Antibody Fv variants against a LysR family regulator

The target is a LysR family transcriptional regulator from Burkholderiales, and the sequence used may cover just one domain.

Target sequence: MELRHLRYFVAVAEELNFRRAAERVHIDQTPLSRTIRDLEEQWGVTLFVRAPRRLELTPAGIKLLVHARSLLIRLERTRCQVPPVCKHAS

Its binding site is mostly helical, a stretch of hydrophobic side chains mixed with charged ones. The binder is an antibody Fv.

Starting design: VH: EVKLEESGGGLVQPGGSMKLSCATSGFDSELLNMDWVRQSPEKGLEWVAEIQAPVAGMATYYAESVKGRFTISRDDSKRRVYLQMNTLRAEDTGIYYCTGLILVLNAILYWGQGTLVTVSA VL: DVVMTQTPLSLPVSLGNQASISCRSSQSLVDFFGNSLLHWYLQKPGQSPKLLIYKASRRFSGVPDRFSGSGSGTDFTLKISRVEAEDLGVYFCSQSLQHQRTFGSGTKLEIK

This is the structural model for those sequences.
């Protein structure tokens, strides 16, 4: 599992739409969907419910989203403590 | 149907105490962050306190104006959220809403009908 | 605290006309992941607020498509393309970037 896979998961979870998530992370929808399926298989857990016309997070998916967001934010803050200085987003 | 119902408001003298209760129904409350938001003519909508969903760690946060006086708590087995308000002041007067934040939207989706709290001598 | 400045405070409009409401924040509302954490609510007379638009531009389920949100960073706009009688009430913007959530002072939409 790579750090970019957590970024992909966060994009899908926050957009609840594979097309919009794929646009957000600048990859095609097919590899994005495969990455999510592989993550679910690797962890032995279902993260999304794929109902007709609807993508939803499971309770496990919500828990992972909370932790994934926290981890990614902490990682960026740690990187900013090492030169060079980070750019501020606006 | 998703429903939040507040109770426990009323008239109280300055320095007094009051406990608000919020009944939750029609959804899995353990997936929601729960907040109290109050509304007054002078200050408009004002966030008061938050208690995170159990899946998010149950942390509590308070507006600076209520820290040390108010305590938010939740009992998901009873489908209840509470706001204990101590050392009440005239500026605490307002309509208090129980609210539910959907973590995925990062937005308040559910609002109760509100309960009036009046702090007056 | 993030200050939310909402204009106008009162907006009289004829039925069928467009209404536009501005919201400005004292700092960027973009989070680490690029979400604009600005939301719009409508409070109809005698009711509690209801969510209309989340994350600046996403219509919540059941909200008519005549409502649209736009903007990013610090400047945001809610537009109603053809105002109907059921749209009257007070519109609030709100930010959720901070745990200390803050709200605009509201815009009262009045039908002429």
């Amino acid at each position: 599992m790579e750090l970019r896979h957590l970024r992909y998961f966060v994009a899908v979870a926050e957009e609840l739409n594979f097309r919009r998530a794929a646009e957000r992370v600048h990859i095609d929808q097919t590899p994005l969907s495969r990455t999510i399926r592989d993550l679910e298989e690797q962890w032995g857990v279902t993260l999304f419910v794929r109902a007709p016309r609807r993508l939803e997070l499971t309770p496990a998916g919500i828990k992972l989203l909370v932790h994934a967001r926290s981890l990614l934010i902490r990682l960026e803050r740690t990187r900013c403590q090492v030169p060079p200085v980070c750019k501020h987003a606006s | 149907e998703v429903k939040l119902e507040e109770s426990g408001g009323g008239l109280v003298q300055p320095g007094g105490s009051m406990k608000l209760s919020c009944a939750t129904s029609g959804f899995d409350s353990e997936l929601l962050n729960m907040d109290w938001v109050r509304q007054s003519p002078e200050k408009g909508l004002e966030w008061v306190a938050e208690i995170q969903a159990p899946v998010a760690g149950m942390a509590t946060y308070y507006a600076e104006s209520v820290k040390g006086r108010f305590t938010i708590s939740r009992d998901d087995s009873k489908r209840r959220v509470y706001l204990q308000m101590n050392t009440l002041r005239a500026e605490d007067t307002g309509i208090y809403y129980c609210t539910g934040l959907i973590l995925v939207l990062n937005a308040i989706l559910y609002w109760g009908q509100g309960t009036l709290v009046t702090v007056s001598a | 605290d993030v200050v939310m400045t909402q204009t106008p405070l009162s907006l009289p409009v004829s039925l069928g006309n467009q209404a536009s409401i501005s919201c400005r924040s004292s700092q960027s509302l973009v989070d680490f992941f690029g979400n604009s954490l600005l939301h719009w609510y409508l409070q109809k007379p005698g009711q509690s607020p209801k969510l209309l638009i989340y994350k600046a531009s996403r219509r919540f389920s059941g909200v008519p498509d005549r409502f649209s949100g736009s903007g990013s960073g610090t400047d945001f706009t809610l537009k109603i393309s053809r105002v109907e009688a059921e749209d009257l009430g007070v519109y609030f913007c709100s930010q959720s970037l901070q745990h200390q959530r803050t709200f605009g002072s509201g815009t009262k939409l009045e039908i002429k």

Numbering runs sequentially along each chain and follows no antibody scheme. Binder residues carry a VH or VL label, and unlabelled residues belong to the target. All structures and effects here are computed by prediction, and none is measured at the bench.

At the start, VH L31 rests on P59 and I62, VH V55 on K63, and VH V104 on L16 and L57. VL F32 and VL F33 together cover V10, R69, L72, I73 and E76. Polar links join VL D31 to R69, VL N35 to E14, and VL R58 to E15. Each variant is made from, and compared with, the best design so far, called the reference.

1. VL R58F. The arginine, in CDR-L2, forms a salt bridge with E15 while sitting near the like charge of R20. Predicted affinity decreases, and the starting design remains the reference. The variant cannot be placed reliably on the target, so its contacts are unknown. The bridge to E15 is probably worth more than any relief from repulsion by R20.

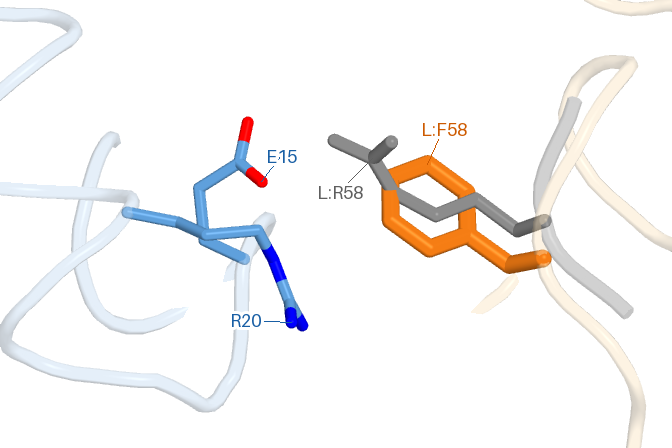
VL R58F with E15 and R20, showing the old side chain in gray, the new one in orange and target residues in blue. In every panel, a dashed line is a polar contact in that particular model; the text follows the consensus of the predictions, so the two can differ.

2. VH N106Y. This CDR-H3 asparagine has no consistent contact with the target. Predicted affinity is essentially unchanged, and the edit is not kept. The tyrosine lies against E14 and R69 and hydrogen-bonds to both, so the contacts alone do not explain the flat result. Both residues already have VL partners, which may leave little to gain.

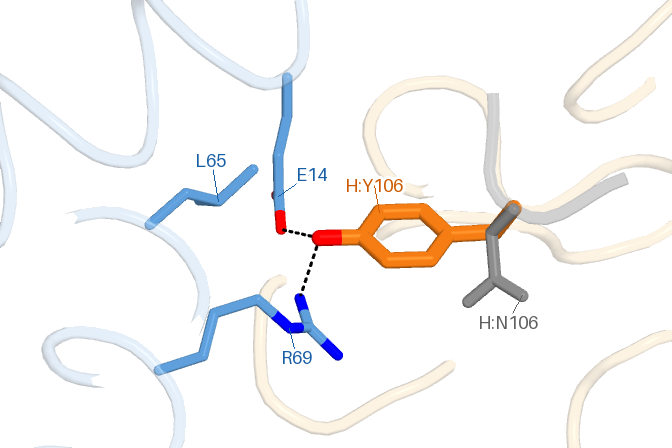
VH N106Y with target residues E14, L65 and R69.

3. VH A53L + VH L105F. Neither the alanine in CDR-H2 nor the leucine in CDR-H3 holds a steady contact. With the pair, predicted affinity increases, and this variant becomes the reference. VH L53 now meets V66 and VH F105 meets L16, while the unedited VH L103 gains contact with L65 and R69. The larger side chains plausibly bury more hydrophobic surface, though the gain cannot be assigned to either edit alone.

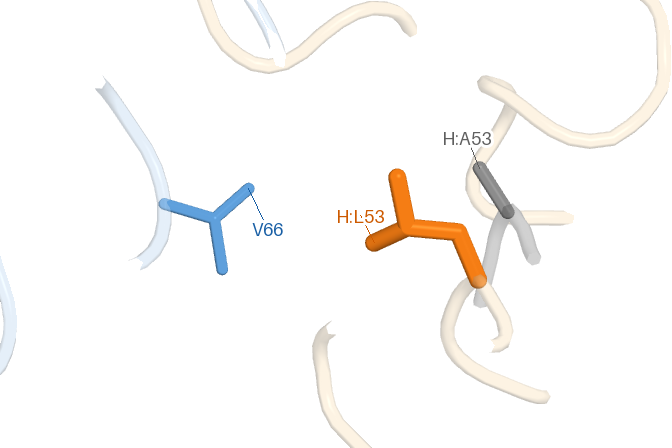
VH A53L beside target residue V66.

4. VH L31D. In the reference, this CDR-H1 leucine sits against P59, I62 and K63. Predicted affinity decreases sharply, and the edit is dropped. No dependable binding pose emerges. Aspartate might seem a partner for K63, but proline and isoleucine make this patch largely nonpolar, and burying a carboxylate there is probably costly.

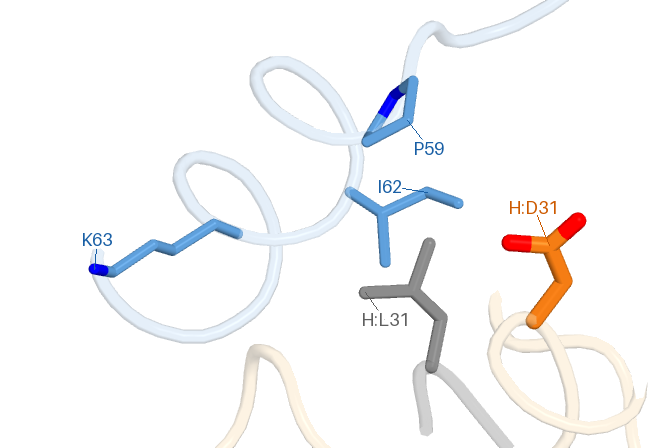
VH L31D with target residues P59, I62 and K63.

5. VH V55F + VH A56Y. In CDR-H2, the valine contacts K63, V66 and H67, and the alanine only grazes V66. The result is a large decrease in predicted affinity, so the reference stands. The placement of the variant is too uncertain to read contacts from. Two aromatic rings may be more than fits between this loop and the target helix, although either one could be responsible.

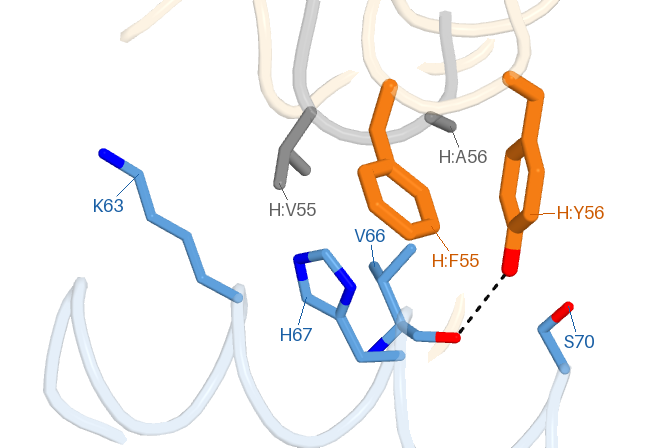
VH V55F + VH A56Y with target residues K63, V66, H67 and S70.

6. VH L53V. The leucine introduced in variant 3 leans on V66. Predicted affinity holds about level, and leucine stays. Valine still reaches V66. Elsewhere, VH I102 picks up I62 and VH V104 picks up L65, while VH V55 loses H67. Either aliphatic side chain appears sufficient to cover V66.

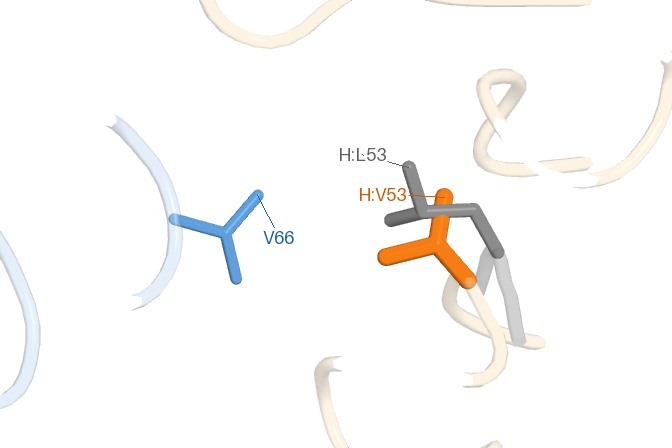
VH L53V beside target residue V66.

7. VH V104A. This CDR-H3 valine lies against L16 and L57. Predicted affinity increases, and the edit joins VH A53L + VH L105F in the reference. The alanine only brushes A13, E14, L57 and L65, but VH I102 gains contact with I62. A smaller side chain may let the loop settle more comfortably. That is tentative, since the same I62 contact appears in variant 6 without benefit.

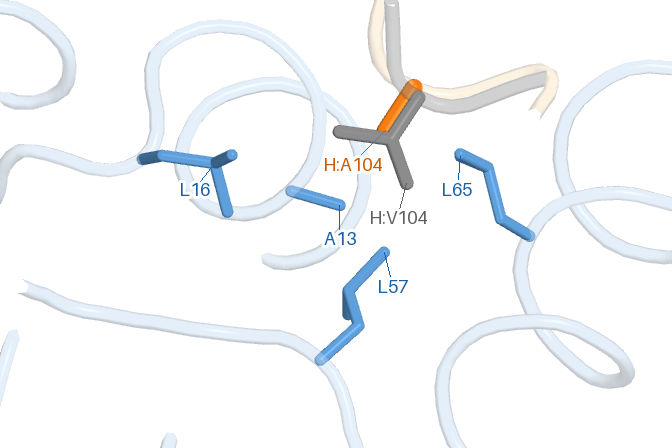
VH V104A with target residues A13, L16, L57 and L65.

8. VH L31D + VH N106Y. The leucine covers P59, I62 and K63, and the asparagine now just reaches R69. Predicted affinity decreases steeply, and neither edit is kept. The tyrosine rests on R69 and hydrogen-bonds to it, while the aspartate retains only I62. VH A104 gains L16, but VH E30 loses a salt bridge to K63, VH I102 loses I62 and VH L103 loses L65. Given variants 2 and 4, the aspartate is the likely cause, with effects that seem to spread into CDR-H3.

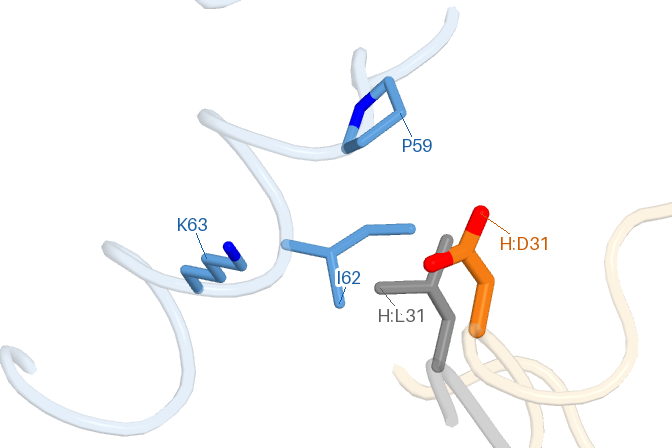
The VH L31D edit of this pair, with target residues P59, I62 and K63.

9. VH L103V. The leucine, in CDR-H3, spans L65, V66 and R69. There is no clear change in predicted affinity, and the reference keeps leucine. Valine holds L65 and V66 but no longer reaches R69. This suggests that the contact with the arginine contributes little at this position.

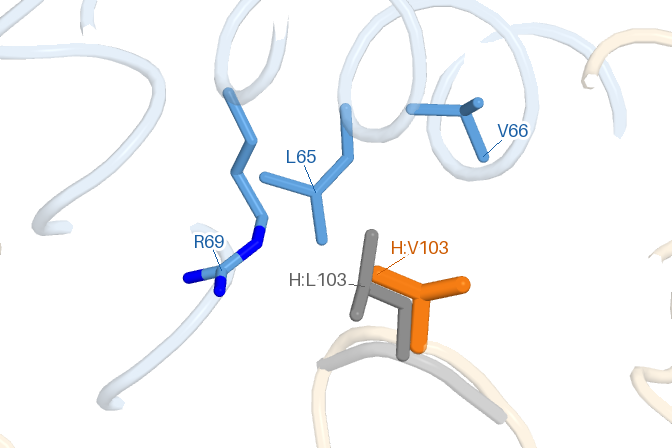
VH L103V with target residues L65, V66 and R69.

10. VH L31D. The edit is now made alone on the reference containing VH A104, where the leucine still touches P59, I62 and K63. Once more predicted affinity decreases greatly, and leucine is retained. As in variant 4, no trustworthy pose is found. The change in CDR-H3 apparently does not make a charge on this nonpolar patch tolerable.

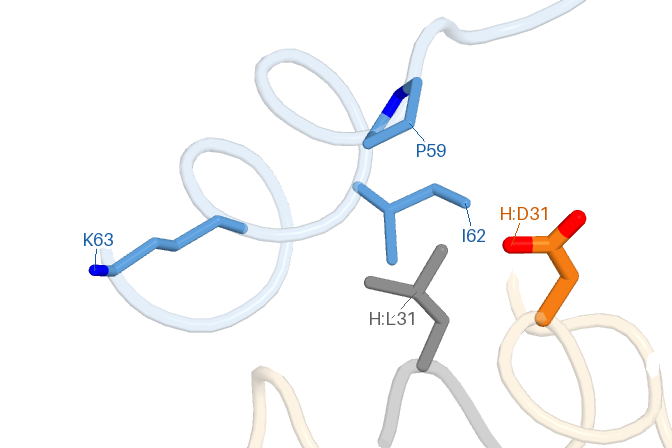
VH L31D as a single edit, with target residues P59, I62 and K63.

11. VH L31M + VH V55A. The leucine contacts P59, I62 and K63, and the valine contacts K63, V66 and H67. A large decrease in predicted affinity follows, leaving the reference as it is. Methionine keeps P59 and I62, and alanine keeps only K63. VH A104 gains L16, but the VH E30 bridge to K63 disappears, as do the contacts of VH L53 with V66 and VH I102 with I62. Both new residues are nonpolar, so shape and size probably matter along this helix too. The share of each edit is unresolved.

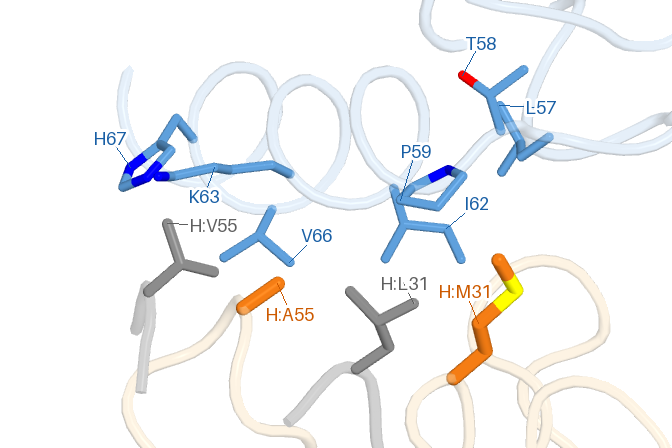
VH L31M + VH V55A with target residues including P59, I62, K63, V66 and H67.

12. VL F33N. This CDR-L1 phenylalanine nestles among V10, R69, L72 and I73. Predicted affinity decreases sharply, and the edit is discarded. The complex has no well-defined arrangement. The ring bridges two separate helical stretches of the target, and a small polar amide probably cannot fill that mostly hydrophobic space.

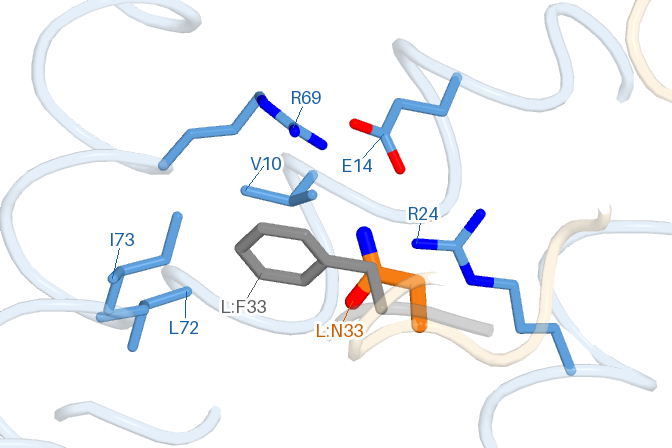
VL F33N overlaid on the reference pose, with target residues including V10, R69, L72 and I73.

13. VH Q52K + VL F32I. The CDR-H2 glutamine has no lasting contact, whereas the CDR-L1 phenylalanine lies across L72, I73, E76 and H88. Predicted affinity decreases, and the pair is not carried forward. The lysine finds no steady partner either, and isoleucine holds just I73 and E76. Lost coverage of L72 and H88 is the simplest explanation, though an indirect effect of the added charge cannot be excluded.

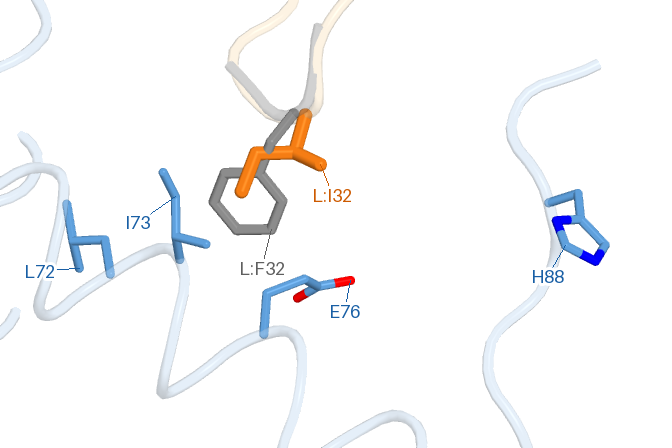
VL F32I with target residues L72, I73, E76 and H88.

14. VH L103T + VL N35K. The leucine touches L65, V66 and R69, and the CDR-L1 asparagine hydrogen-bonds to E14 and R24. Together the edits decrease predicted affinity, so the reference is unchanged. Threonine retains only L65. The lysine forms a salt bridge with E15 but presses against the positively charged R24, and VL K55 loses its hydrogen bond to the E14 backbone. Repulsion, lost hydrogen bonds and the loss of V66, which valine keeps in variant 9, could each outweigh the new bridge.

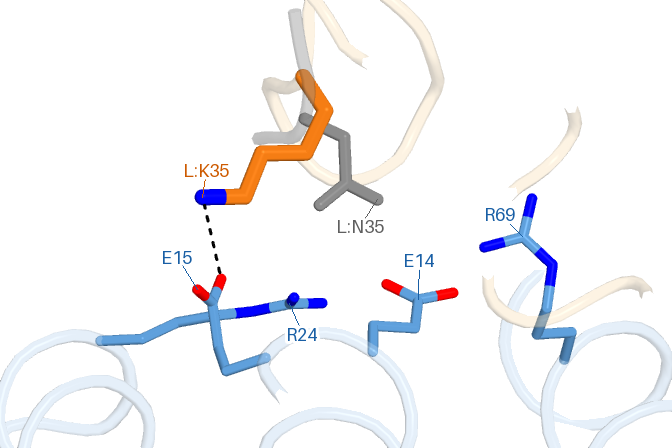
VL N35K with target residues E14, E15, R24 and R69.

15. VL F33H + VL N35R. The phenylalanine contacts V10, R69, L72 and I73, and the asparagine links E14 and R24. Predicted affinity decreases by a wide margin, and both edits are dropped. There is no reliable pose to inspect. Histidine keeps a ring but is smaller and more polar, while arginine would bring bulk and positive charge near R24. Either could hurt, in line with variants 12 and 14.

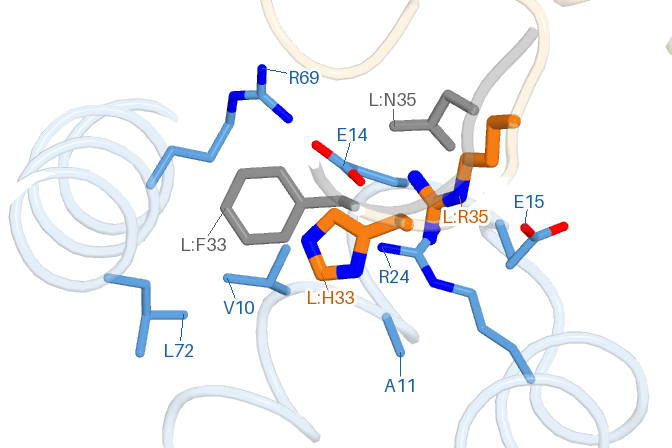
VL F33H + VL N35R overlaid on the reference pose, with target residues including V10, E14, R24, R69 and L72.

16. VH A56K + VL F33R. The alanine skims V66, and the phenylalanine occupies the patch formed by V10, R69, L72 and I73. The decrease in predicted affinity is large, and the reference stays. The variant does not settle into a credible pose. Arginine would put a charge among hydrophobic residues and beside R69, which probably accounts for much of the loss. The lysine is not tested alone.

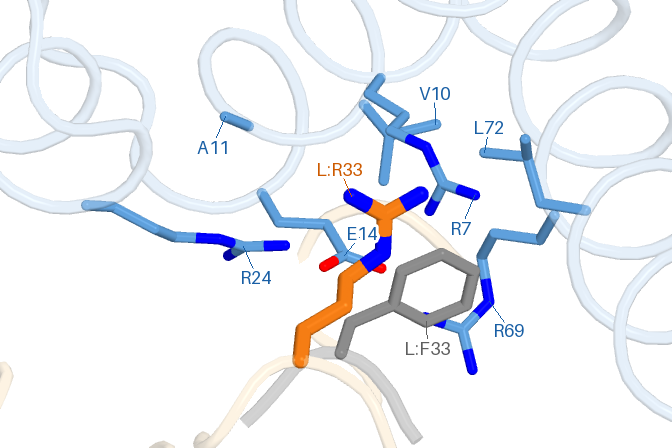
VL F33R overlaid on the reference pose, with target residues including V10, E14, R24, R69 and L72.

The best design overall is variant 7, carrying VH A53L + VH V104A + VH L105F with VL unchanged. Its predicted affinity is far higher than that of the starting design, and its interface is modelled with moderate confidence.

Final design: VH: EVKLEESGGGLVQPGGSMKLSCATSGFDSELLNMDWVRQSPEKGLEWVAEIQLPVAGMATYYAESVKGRFTISRDDSKRRVYLQMNTLRAEDTGIYYCTGLILAFNAILYWGQGTLVTVSA VL: DVVMTQTPLSLPVSLGNQASISCRSSQSLVDFFGNSLLHWYLQKPGQSPKLLIYKASRRFSGVPDRFSGSGSGTDFTLKISRVEAEDLGVYFCSQSLQHQRTFGSGTKLEIK

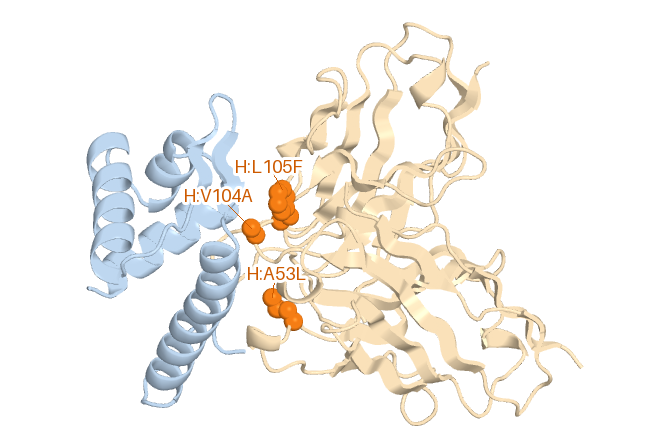
The whole final complex, with the target in pale blue, the binder in pale orange and side chains that differ from the start as orange spheres.

The predictions favor a binder that lays well-fitted nonpolar side chains along the target from P59 to I73. The clearest anchors are VH L31, on P59, I62 and K63, and VL F33, among V10, R69, L72 and I73. Paired edits also support keeping phenylalanine at VL 32 and valine at VH 55, though less directly. Leucine or valine serves at VH 53 and VH 103, around V66. Near L16, the favored combination is a small alanine at VH 104 beside a phenylalanine at VH 105.

Around this core, the favored design keeps salt bridges from VL R58 to E15, VL D31 to R69 and VH E30 to K63, of which only the first is probed by a direct edit. It also keeps the neutral VL N35 hydrogen-bonded to E14 and R24. The predictions argue against a negative charge at VH 31, polar or charged residues at VL 33, and exchanging VL R58 for phenylalanine. With less certainty about the individual edits, they also disfavor positive charge at VL 35 and a pair of aromatics at VH 55 and VH 56. Extra contacts alone, such as those of a tyrosine at VH 106, need not increase predicted affinity.